# An antibody Fv against a helix-turn-helix protein

The target was a helix-turn-helix type 11 domain-containing protein from Nitrososphaerota.

Target sequence, possibly a single domain of the protein: MVYVWIFRRFPEGNIDPRQLRILLFLKNNGPHTSGEIARTLGYSAKYTRRALQFLRRIGAVDVYLKPRRGLEDFE

Starting Fv, with VH and VL each numbered sequentially: VH: QVQLVQSGAEVKKPGASVKVSCKASGYTFTSYVISWVRQAPGQGLEWMGWIVPKDGETSYNQKLQGRVTMTTDTSTSTAYMELRSLRSDDTAVYYCARESPRPINLFEYWGQGTLVTVSS VL: DIVMTQSPDSLAVSLGERATINCKSSQSLLNEEVNENLVTWYQQKPGQPPKLLIYWASTRESGVPDRFSGSGSGTDFTLTISSLQAEDVAVYYCQSTLRTPWTFGQGTKLEIK

Here is the predicted structure of the unmutated complex.
Amino acid sequence: MVYVWIFRRFPEGNIDPRQLRILLFLKNNGPHTSGEIARTLGYSAKYTRRALQFLRRIGAVDVYLKPRRGLEDFE
Amino acid sequence: QVQLVQSGAEVKKPGASVKVSCKASGYTFTSYVISWVRQAPGQGLEWMGWIVPKDGETSYNQKLQGRVTMTTDTSTSTAYMELRSLRSDDTAVYYCARESPRPINLFEYWGQGTLVTVSS
Amino acid sequence: DIVMTQSPDSLAVSLGERATINCKSSQSLLNEEVNENLVTWYQQKPGQPPKLLIYWASTRESGVPDRFSGSGSGTDFTLTISSLQAEDVAVYYCQSTLRTPWTFGQGTKLEIK
């Protein structure tokens, strides 16, 4: 089982440029794990998790727990 | 509507095996994890394991000592749980439950339960 | 394995009064990936499967009345029924979903006083 983050919407107002890069990555590339995002964008794992958690709180992203194989949307 | 319909009650002797079925309807069977949970009479709930119908990946509760096997038949949208080397303390109601991936690992939909009685 | 311990084992509460059920885990249930406490609450009536009430410690499942609320963090969690109704008579279970095996508390039987 792995956590997979997805794009939902752009938030109203400005966000940190690194947060925007994470958001744009998910919009353009579809669902990814925080580790994949961190490696691709060159961010720390800790920063990437905190950024994603913030983006989820403001409604910009969402998260699923899914089997490691079959990364398809469950709904 | 999502439904999980289980096979009927069974009476077994110690040392036998039981295979409980869980037929799913109202959703895409291969998109959701199926868990099995049992409940001894007057006791609490015990998670037995889960199976991913899409690829057959499983995870079992180690307390069952390798006596459990979970399978699926995607052509009939049916999950199966087989418990081997039955003991009297395996007497319980056995439930299948569909796990939600969003939010995480919620047992939103449950089968009606299957009573398995193990007696000498 | 994560051990979930509920208290009390049984509870009698008058109609319209507050019921409080506690659940303590043997280790923190905080998941750092999502920053949520992975504890779930279920209600079970006789002859029925469990019904999902609360997930991630405090989020109410759709269709669950507002009188049910969850709170807590780390290792200490609480289910509260703010004004007990007759239909709330049941056994309540907490569950850890931090990692497998998913483990349940022993249950708390709630009755009308």

All structures and binding effects described here were predicted by computation, and none was measured.

## CDR-H1, CDR-H2 and CDR-L1

The first variant combined VH V33W, VH V52M and VL V34M, and was predicted to diminish binding relative to the starting design. VH Val33 had rested against target Met1 and Pro67, VH Val52 against Pro67, and VL Val34 against target Tyr3 and Val63. The variant could not be placed reliably on the target. Three larger side chains may have crowded the interface, but their effects could not be separated.

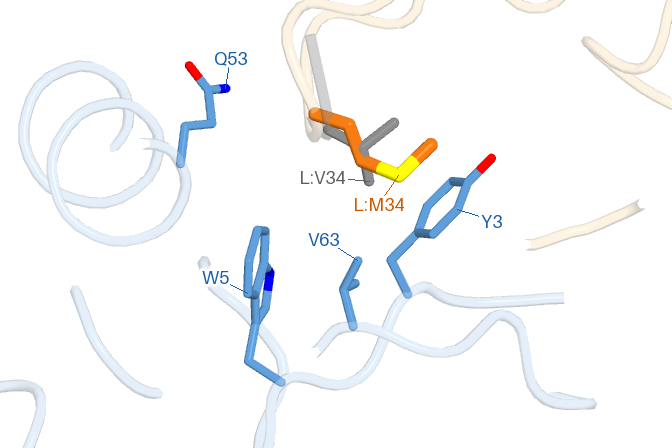
VL V34M beside target Tyr3, Trp5, Gln53 and Val63, with the old side chain in gray, the new one in orange and target residues in blue. Here and below, any dashes link polar atoms that lie close in one sampled model; only those that persist from model to model count as bonds in the text.

With VH D55N alone, computed binding went down sharply. Asp55, in CDR-H2, had only grazed target Arg69, yet its replacement by the neutral amide left no dependable model of the complex. So faint a contact did not explain so large a loss.

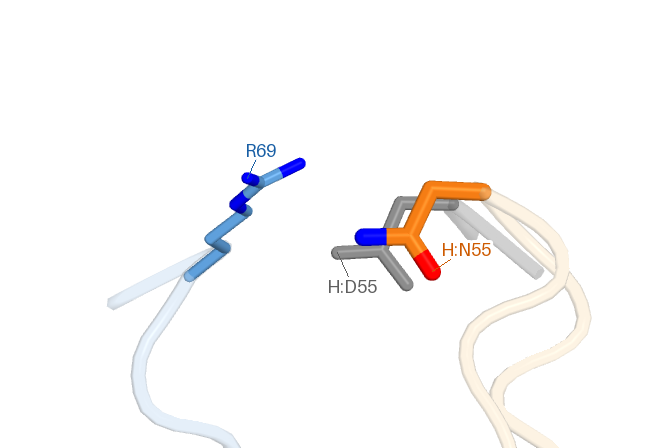
VH D55N near target Arg69, with the variant superimposed on the earlier design's pose.

VL V34I was predicted to diminish binding greatly. Isoleucine keeps the branching and hydrophobicity of valine and adds just one carbon, but the binding arrangement became uncertain. This suggested that CDR-L1 had little spare room where it met target Tyr3 and Val63.

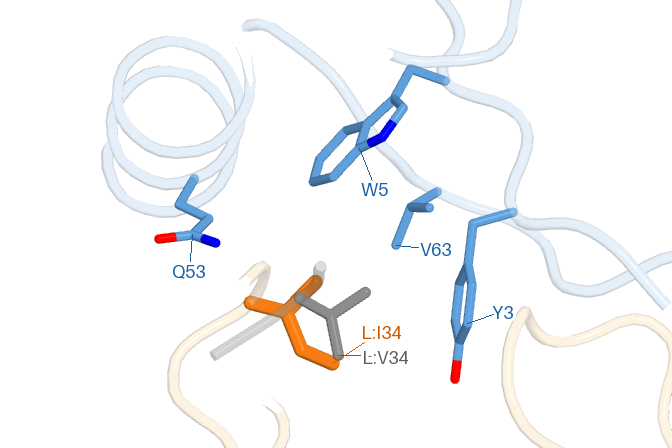
VL V34I among target Tyr3, Trp5, Gln53 and Val63, with the variant overlaid on the earlier pose.

Next door, VL E33D sent computed binding steeply down. Glu33 had lain against target Tyr3, Trp5 and Arg49 and hydrogen-bonded to Trp5 and Ser34, while its backbone bonded to Gln53. No trustworthy complex emerged with aspartate. The charge was the same, so the shorter side chain probably could not reach the same partners.

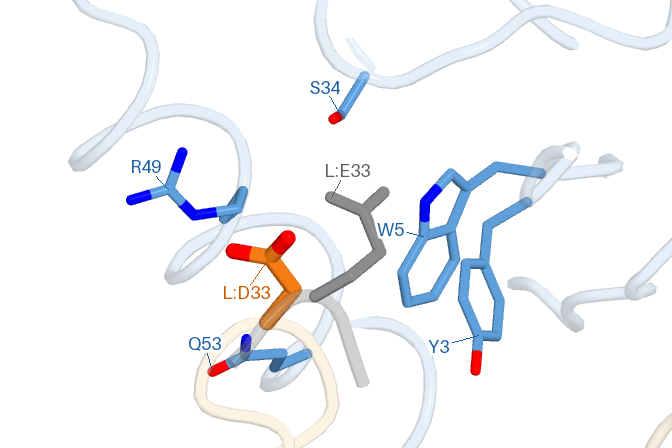
VL E33D with target Tyr3, Trp5, Ser34, Arg49 and Gln53, the variant being set onto the earlier pose.

## CDR-H3 and the surrounding loops

For VH R102E, the prediction was a large drop in binding. Arg102 had packed against target Tyr64 and formed a hydrogen bond with it, whereas the glutamate variant found no well-defined position on the target. A shorter, acidic side chain may have covered the ring poorly and been repelled by nearby target Asp62.

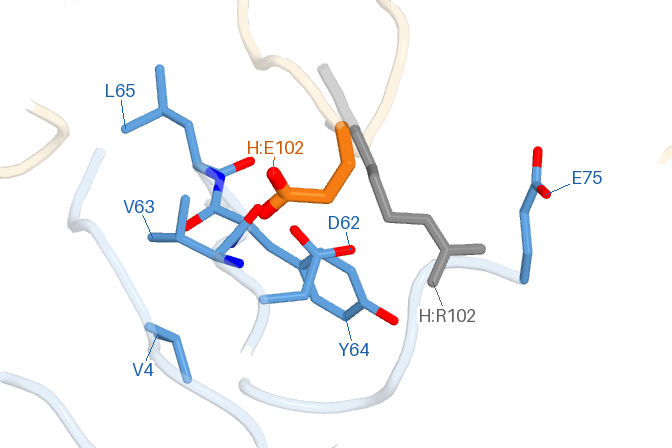
VH R102E near target Asp62, Val63, Tyr64 and Leu65, with the variant superimposed on the earlier pose.

Computed binding went down when VH D55W, VH R102F and VL N31H were made together. The Fv adopted a different pose, in which VH Trp55, now away from target Arg69, lay against target Phe10, Pro11, Ile15 and Leu20. VH Phe102 only brushed target Ile6, Arg8 and Tyr64. VL Asn31 had packed and hydrogen-bonded with target Tyr3, but histidine made both kinds of contact with target Pro31 instead, bonding to its backbone. The new hydrophobic patch apparently did not make up for the original interface.

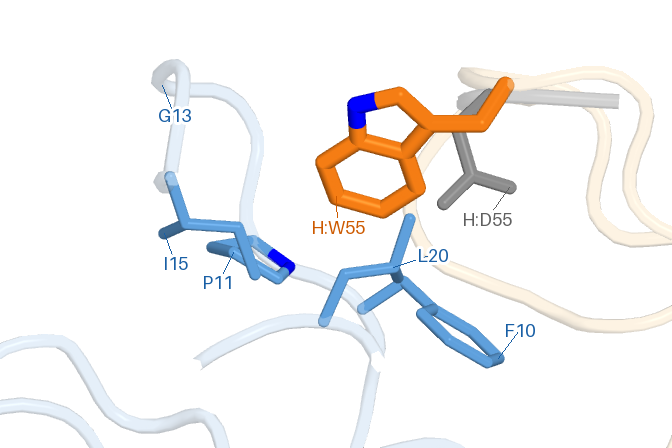
VH D55W with target Phe10, Pro11, Ile15 and Leu20, the old binder being overlaid on the new pose.

The combination of VH Y32H, VH P101Y and VL N35G was predicted to boost binding, and it became the current lead. VH His32 gave up the tyrosine's packing and hydrogen bond with target Glu75, and just reached target Leu71. VH Pro101 had contacted target Phe74 and made a backbone hydrogen bond with Leu65; Tyr101 instead packed against target Tyr64 and Leu71. VL Gly35 kept little of the asparagine's contact with target Gln53.

Elsewhere, VH Thr30 gained hydrogen bonds to target Glu72 and VH Asp55 settled against target Gly70, while VH Val33 lost target Met1. The aromatic surface at VH 101 was a plausible benefit, but none of the three mutations was tested alone.

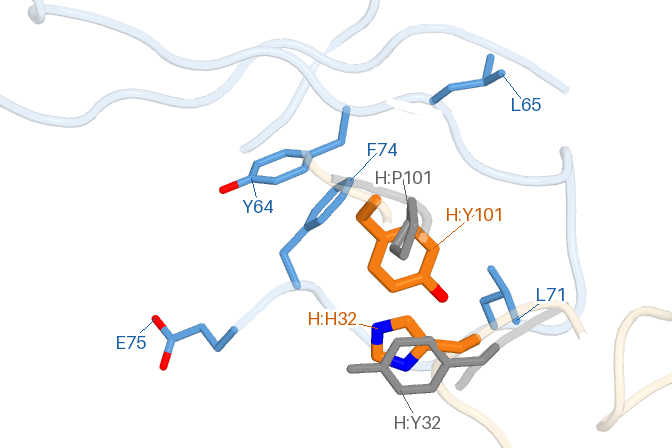
VH P101Y and VH Y32H with target Tyr64, Leu65, Leu71, Phe74 and Glu75.

Adding VH V52R, VL V34K and VL G35L to this lead drove computed binding far down, and no reliable pose remained. VH Val52 had nestled against target Pro67, Gly70 and Leu71, and VL Val34 against target Tyr3 and Val63. Long, charged side chains probably suited these nonpolar sites badly, although leucine in place of VL Gly35, beside target Gln53, could also have contributed.

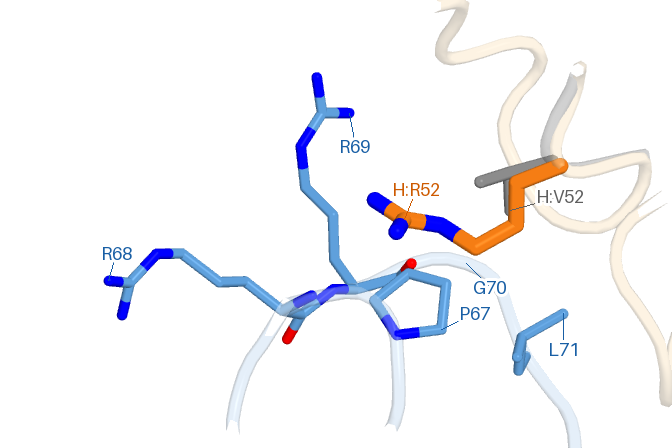
VH V52R along target Pro67 to Leu71, with the variant set onto the earlier pose.

A variant carrying the reversion VH H32Y with VH R102F and VL N31S was predicted to diminish binding. The restored VH Tyr32 made no lasting contact, while VH Phe102 maintained packing on target Tyr64 and added Asp62. VL Ser31 lost the asparagine's hydrogen bond to target Tyr3 and scarcely met the ring. Target Glu72 also lost its hydrogen bonds with VH Thr30 and its salt bridge with VH Lys54. These losses may have outweighed the added packing, though no single mutation could be blamed.

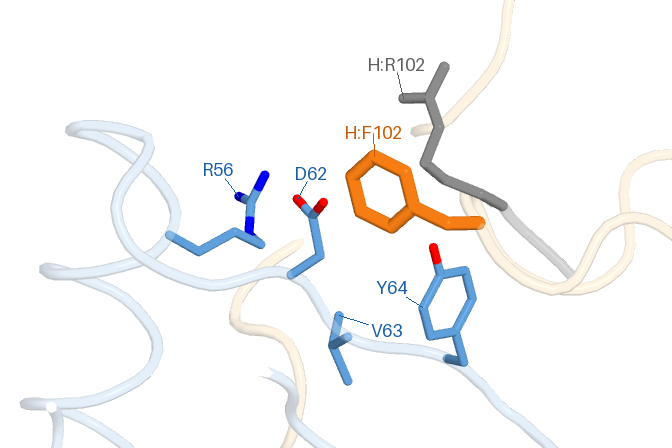
VH R102F near target Arg56, Asp62, Val63 and Tyr64.

## CDR-H2 and CDR-H3 along the target's C-terminal segment

With VH D55S, computed binding went up, and serine was carried into the current lead. Asp55 had by then formed a salt bridge with target Arg69 and packed against Gly70, whereas Ser55 only skimmed Arg69. VH Thr30 also lost its bonds to target Glu72, and VL Glu33 its packing on target Trp5. These contacts did not account for the gain. Since asparagine had fared so badly in the starting design, removal of the charge was not a sufficient explanation either.

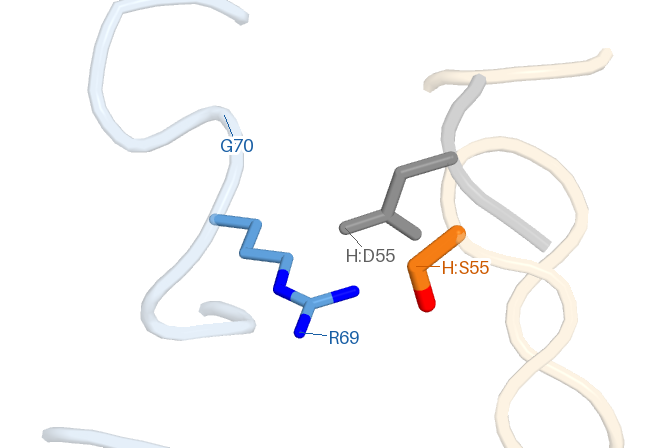
VH D55S beside target Arg69 and Gly70.

VH I104L was predicted to diminish binding. Ile104 had no persistent target contact in the current lead, while leucine packed against target Leu65 and VH Tyr101 gained a hydrogen bond to the backbone of target Glu75. The added contacts left the decline unexplained; isoleucine's branching near the backbone may have better supported the shape of CDR-H3.

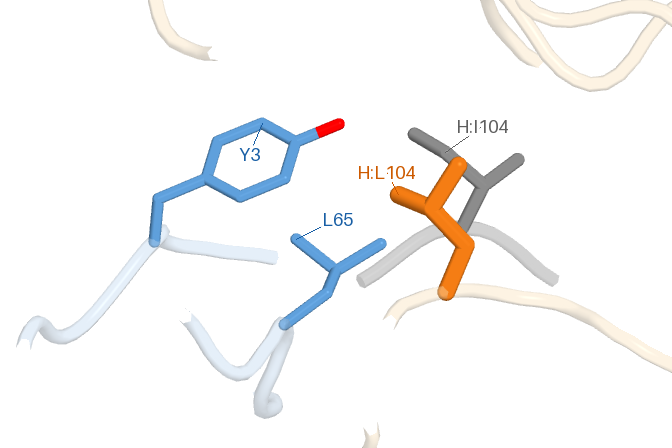
VH I104L with target Tyr3 and Leu65.

Together, VH Y101L, VH R102I and VL E32Y brought computed binding down heavily, leaving the complex without a dependable structure. VH Tyr101 had packed against target Tyr64, with VH Arg102 lightly touching the same residue, so both neighbors of that ring changed at once. VL Glu32 had bonded to target Gln53 through its backbone, which tyrosine could in principle also have done. The cause could not be assigned to any one site.

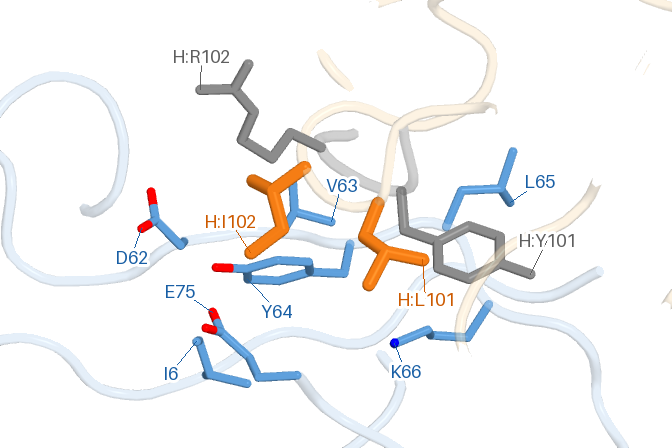
VH Y101L and VH R102I near target Asp62 to Lys66 and Glu75, with the variant overlaid on the earlier pose.

## CDR-L1 against target Tyr3 and its neighbors

Computed binding went down with VL V34L. Leucine packed against target Tyr3 and Val63 just as valine had, and the other change noted was that VH Arg102 came close to the like charge of target Arg8. As with isoleucine, an extra carbon brought no benefit, which again suggested a site sized for valine.

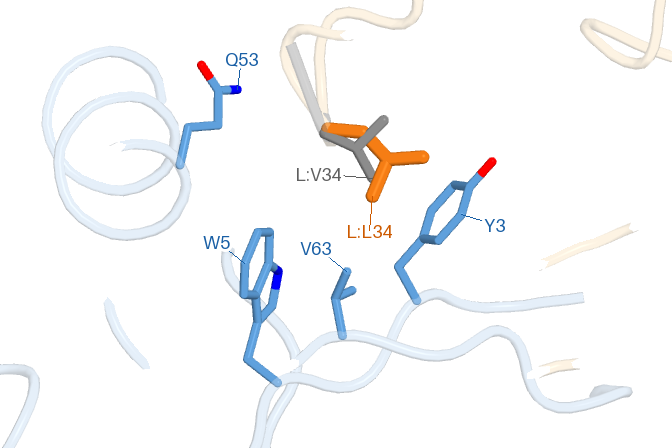
VL V34L among target Tyr3, Trp5, Gln53 and Val63.

At the same position, VL V34D was predicted to diminish binding severely. Valine's packing against target Tyr3 and Val63 gave way to an uncertain pose. Aspartate is similar in size, so the likely cost was that of pressing a charge against a largely nonpolar surface.

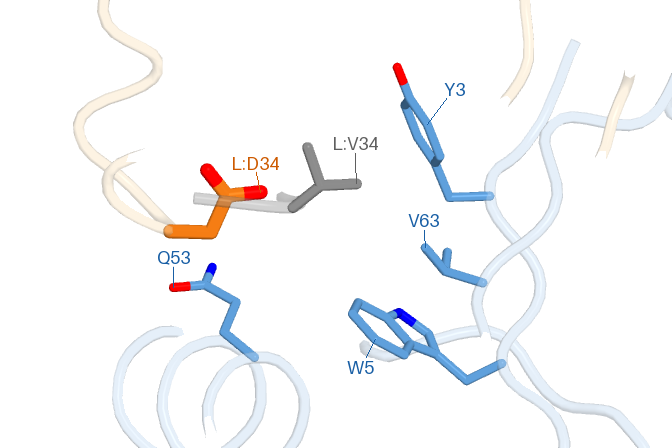
VL V34D beside target Tyr3, Trp5, Gln53 and Val63, with the variant superimposed on the earlier pose.

VL E33M lowered computed binding by a wide margin. The Fv moved to another pose, with methionine against target Val4 and Pro31 in place of glutamate's contacts with target Tyr3, Trp5, Ser34, Arg49 and Gln53. Methionine offered length without a carboxylate, and aspartate had offered a carboxylate without length. The site appeared to require both.

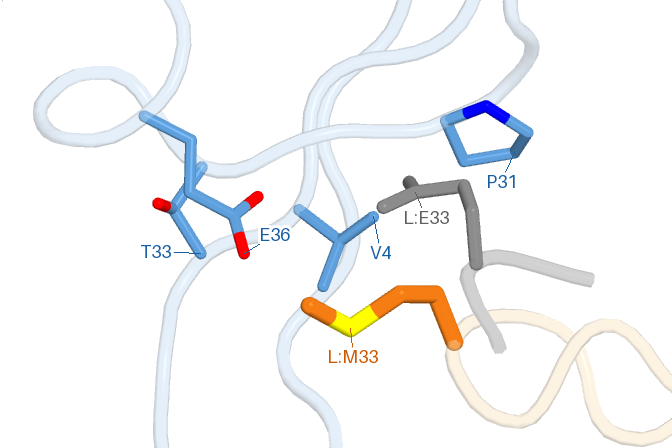
VL E33M with target Val4, Pro31, Thr33 and Glu36, the old binder being set onto the new pose.

## CDR-H3 against the target strand

VH P103M was predicted to boost binding and was adopted into the current lead. Pro103 had packed against target Val63, whereas Met103 lay against Tyr64 and Leu65. Neighboring VH Arg102 gained a backbone-to-backbone hydrogen bond with target Leu65, although VH Trp50 lost its contact with target Met1. Removing the proline ring may have freed the loop to pair with the strand, while methionine supplied a flexible hydrophobic surface.

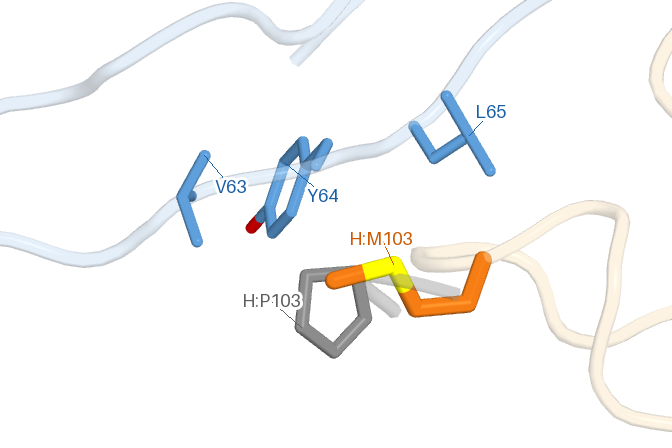
VH P103M with target Val63, Tyr64 and Leu65, the old binder being overlaid on the new pose.

On that background, VH R102F left computed binding essentially unchanged, and arginine was retained. Phenylalanine preserved the packing on target Tyr64 and the backbone bond to Leu65. It gave up a salt bridge with target Asp62 but also removed a like-charge approach to target Arg8, effects that may have canceled. VH Lys54 gained a salt bridge with target Asp73, while VH Val52 lost contact with target Gly70 and Leu71.

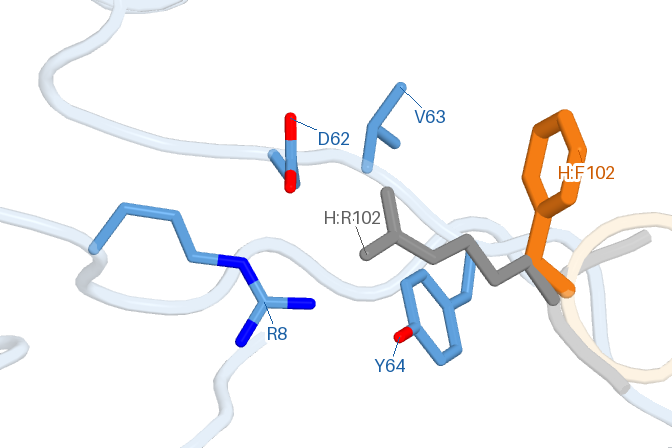
VH R102F near target Arg8, Asp62, Val63 and Tyr64.

## What the target wants from a binder

The best design carried VH Y32H, D55S, P101Y and P103M together with VL N35G. Its interface was modelled with confidence, and it was predicted to bind far better than the starting Fv.

Final sequence: VH: QVQLVQSGAEVKKPGASVKVSCKASGYTFTSHVISWVRQAPGQGLEWMGWIVPKSGETSYNQKLQGRVTMTTDTSTSTAYMELRSLRSDDTAVYYCARESYRMINLFEYWGQGTLVTVSS VL: DIVMTQSPDSLAVSLGERATINCKSSQSLLNEEVGENLVTWYQQKPGQPPKLLIYWASTRESGVPDRFSGSGSGTDFTLTISSLQAEDVAVYYCQSTLRTPWTFGQGTKLEIK

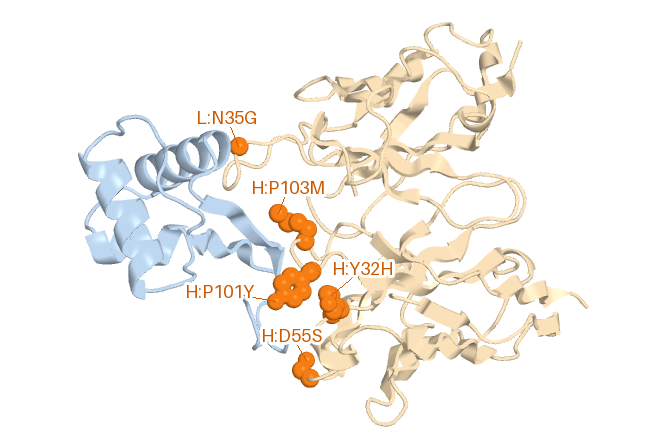
The whole final complex, with the target in pale blue, the binder in pale orange and side chains that differ from the start as orange spheres.

In CDR-L1, the predictions favored keeping the original fit. VL 33 needed glutamate's reach and carboxylate for target Trp5 and Ser34, and VL 34 needed a small hydrophobic valine against target Tyr3 and Val63. VL Asn31 bonded to target Tyr3 and VL Glu36 paired with target Arg56, although neither was tested alone.

In CDR-H3, they favored backbone pairing with target Leu65 and packing along its strand. Methionine was preferred to proline at VH 103, and isoleucine to leucine at VH 104, which in the final model contacted target Met1 and Leu65 to Pro67. VH 102 accepted either arginine or phenylalanine against target Tyr64. VH Tyr101, finally bonded to the backbone of target Glu75, was supported only as a set with VH His32 and VL Gly35.

In CDR-H2, serine was favored at VH 55, while VH Val52 covered target Pro67, Gly70 and Leu71 and VH Lys54 paired with target Glu72. The predictions argued against shortening or neutralizing VL Glu33, enlarging or charging VL Val34, and placing glutamate at VH 102 or asparagine at VH 55.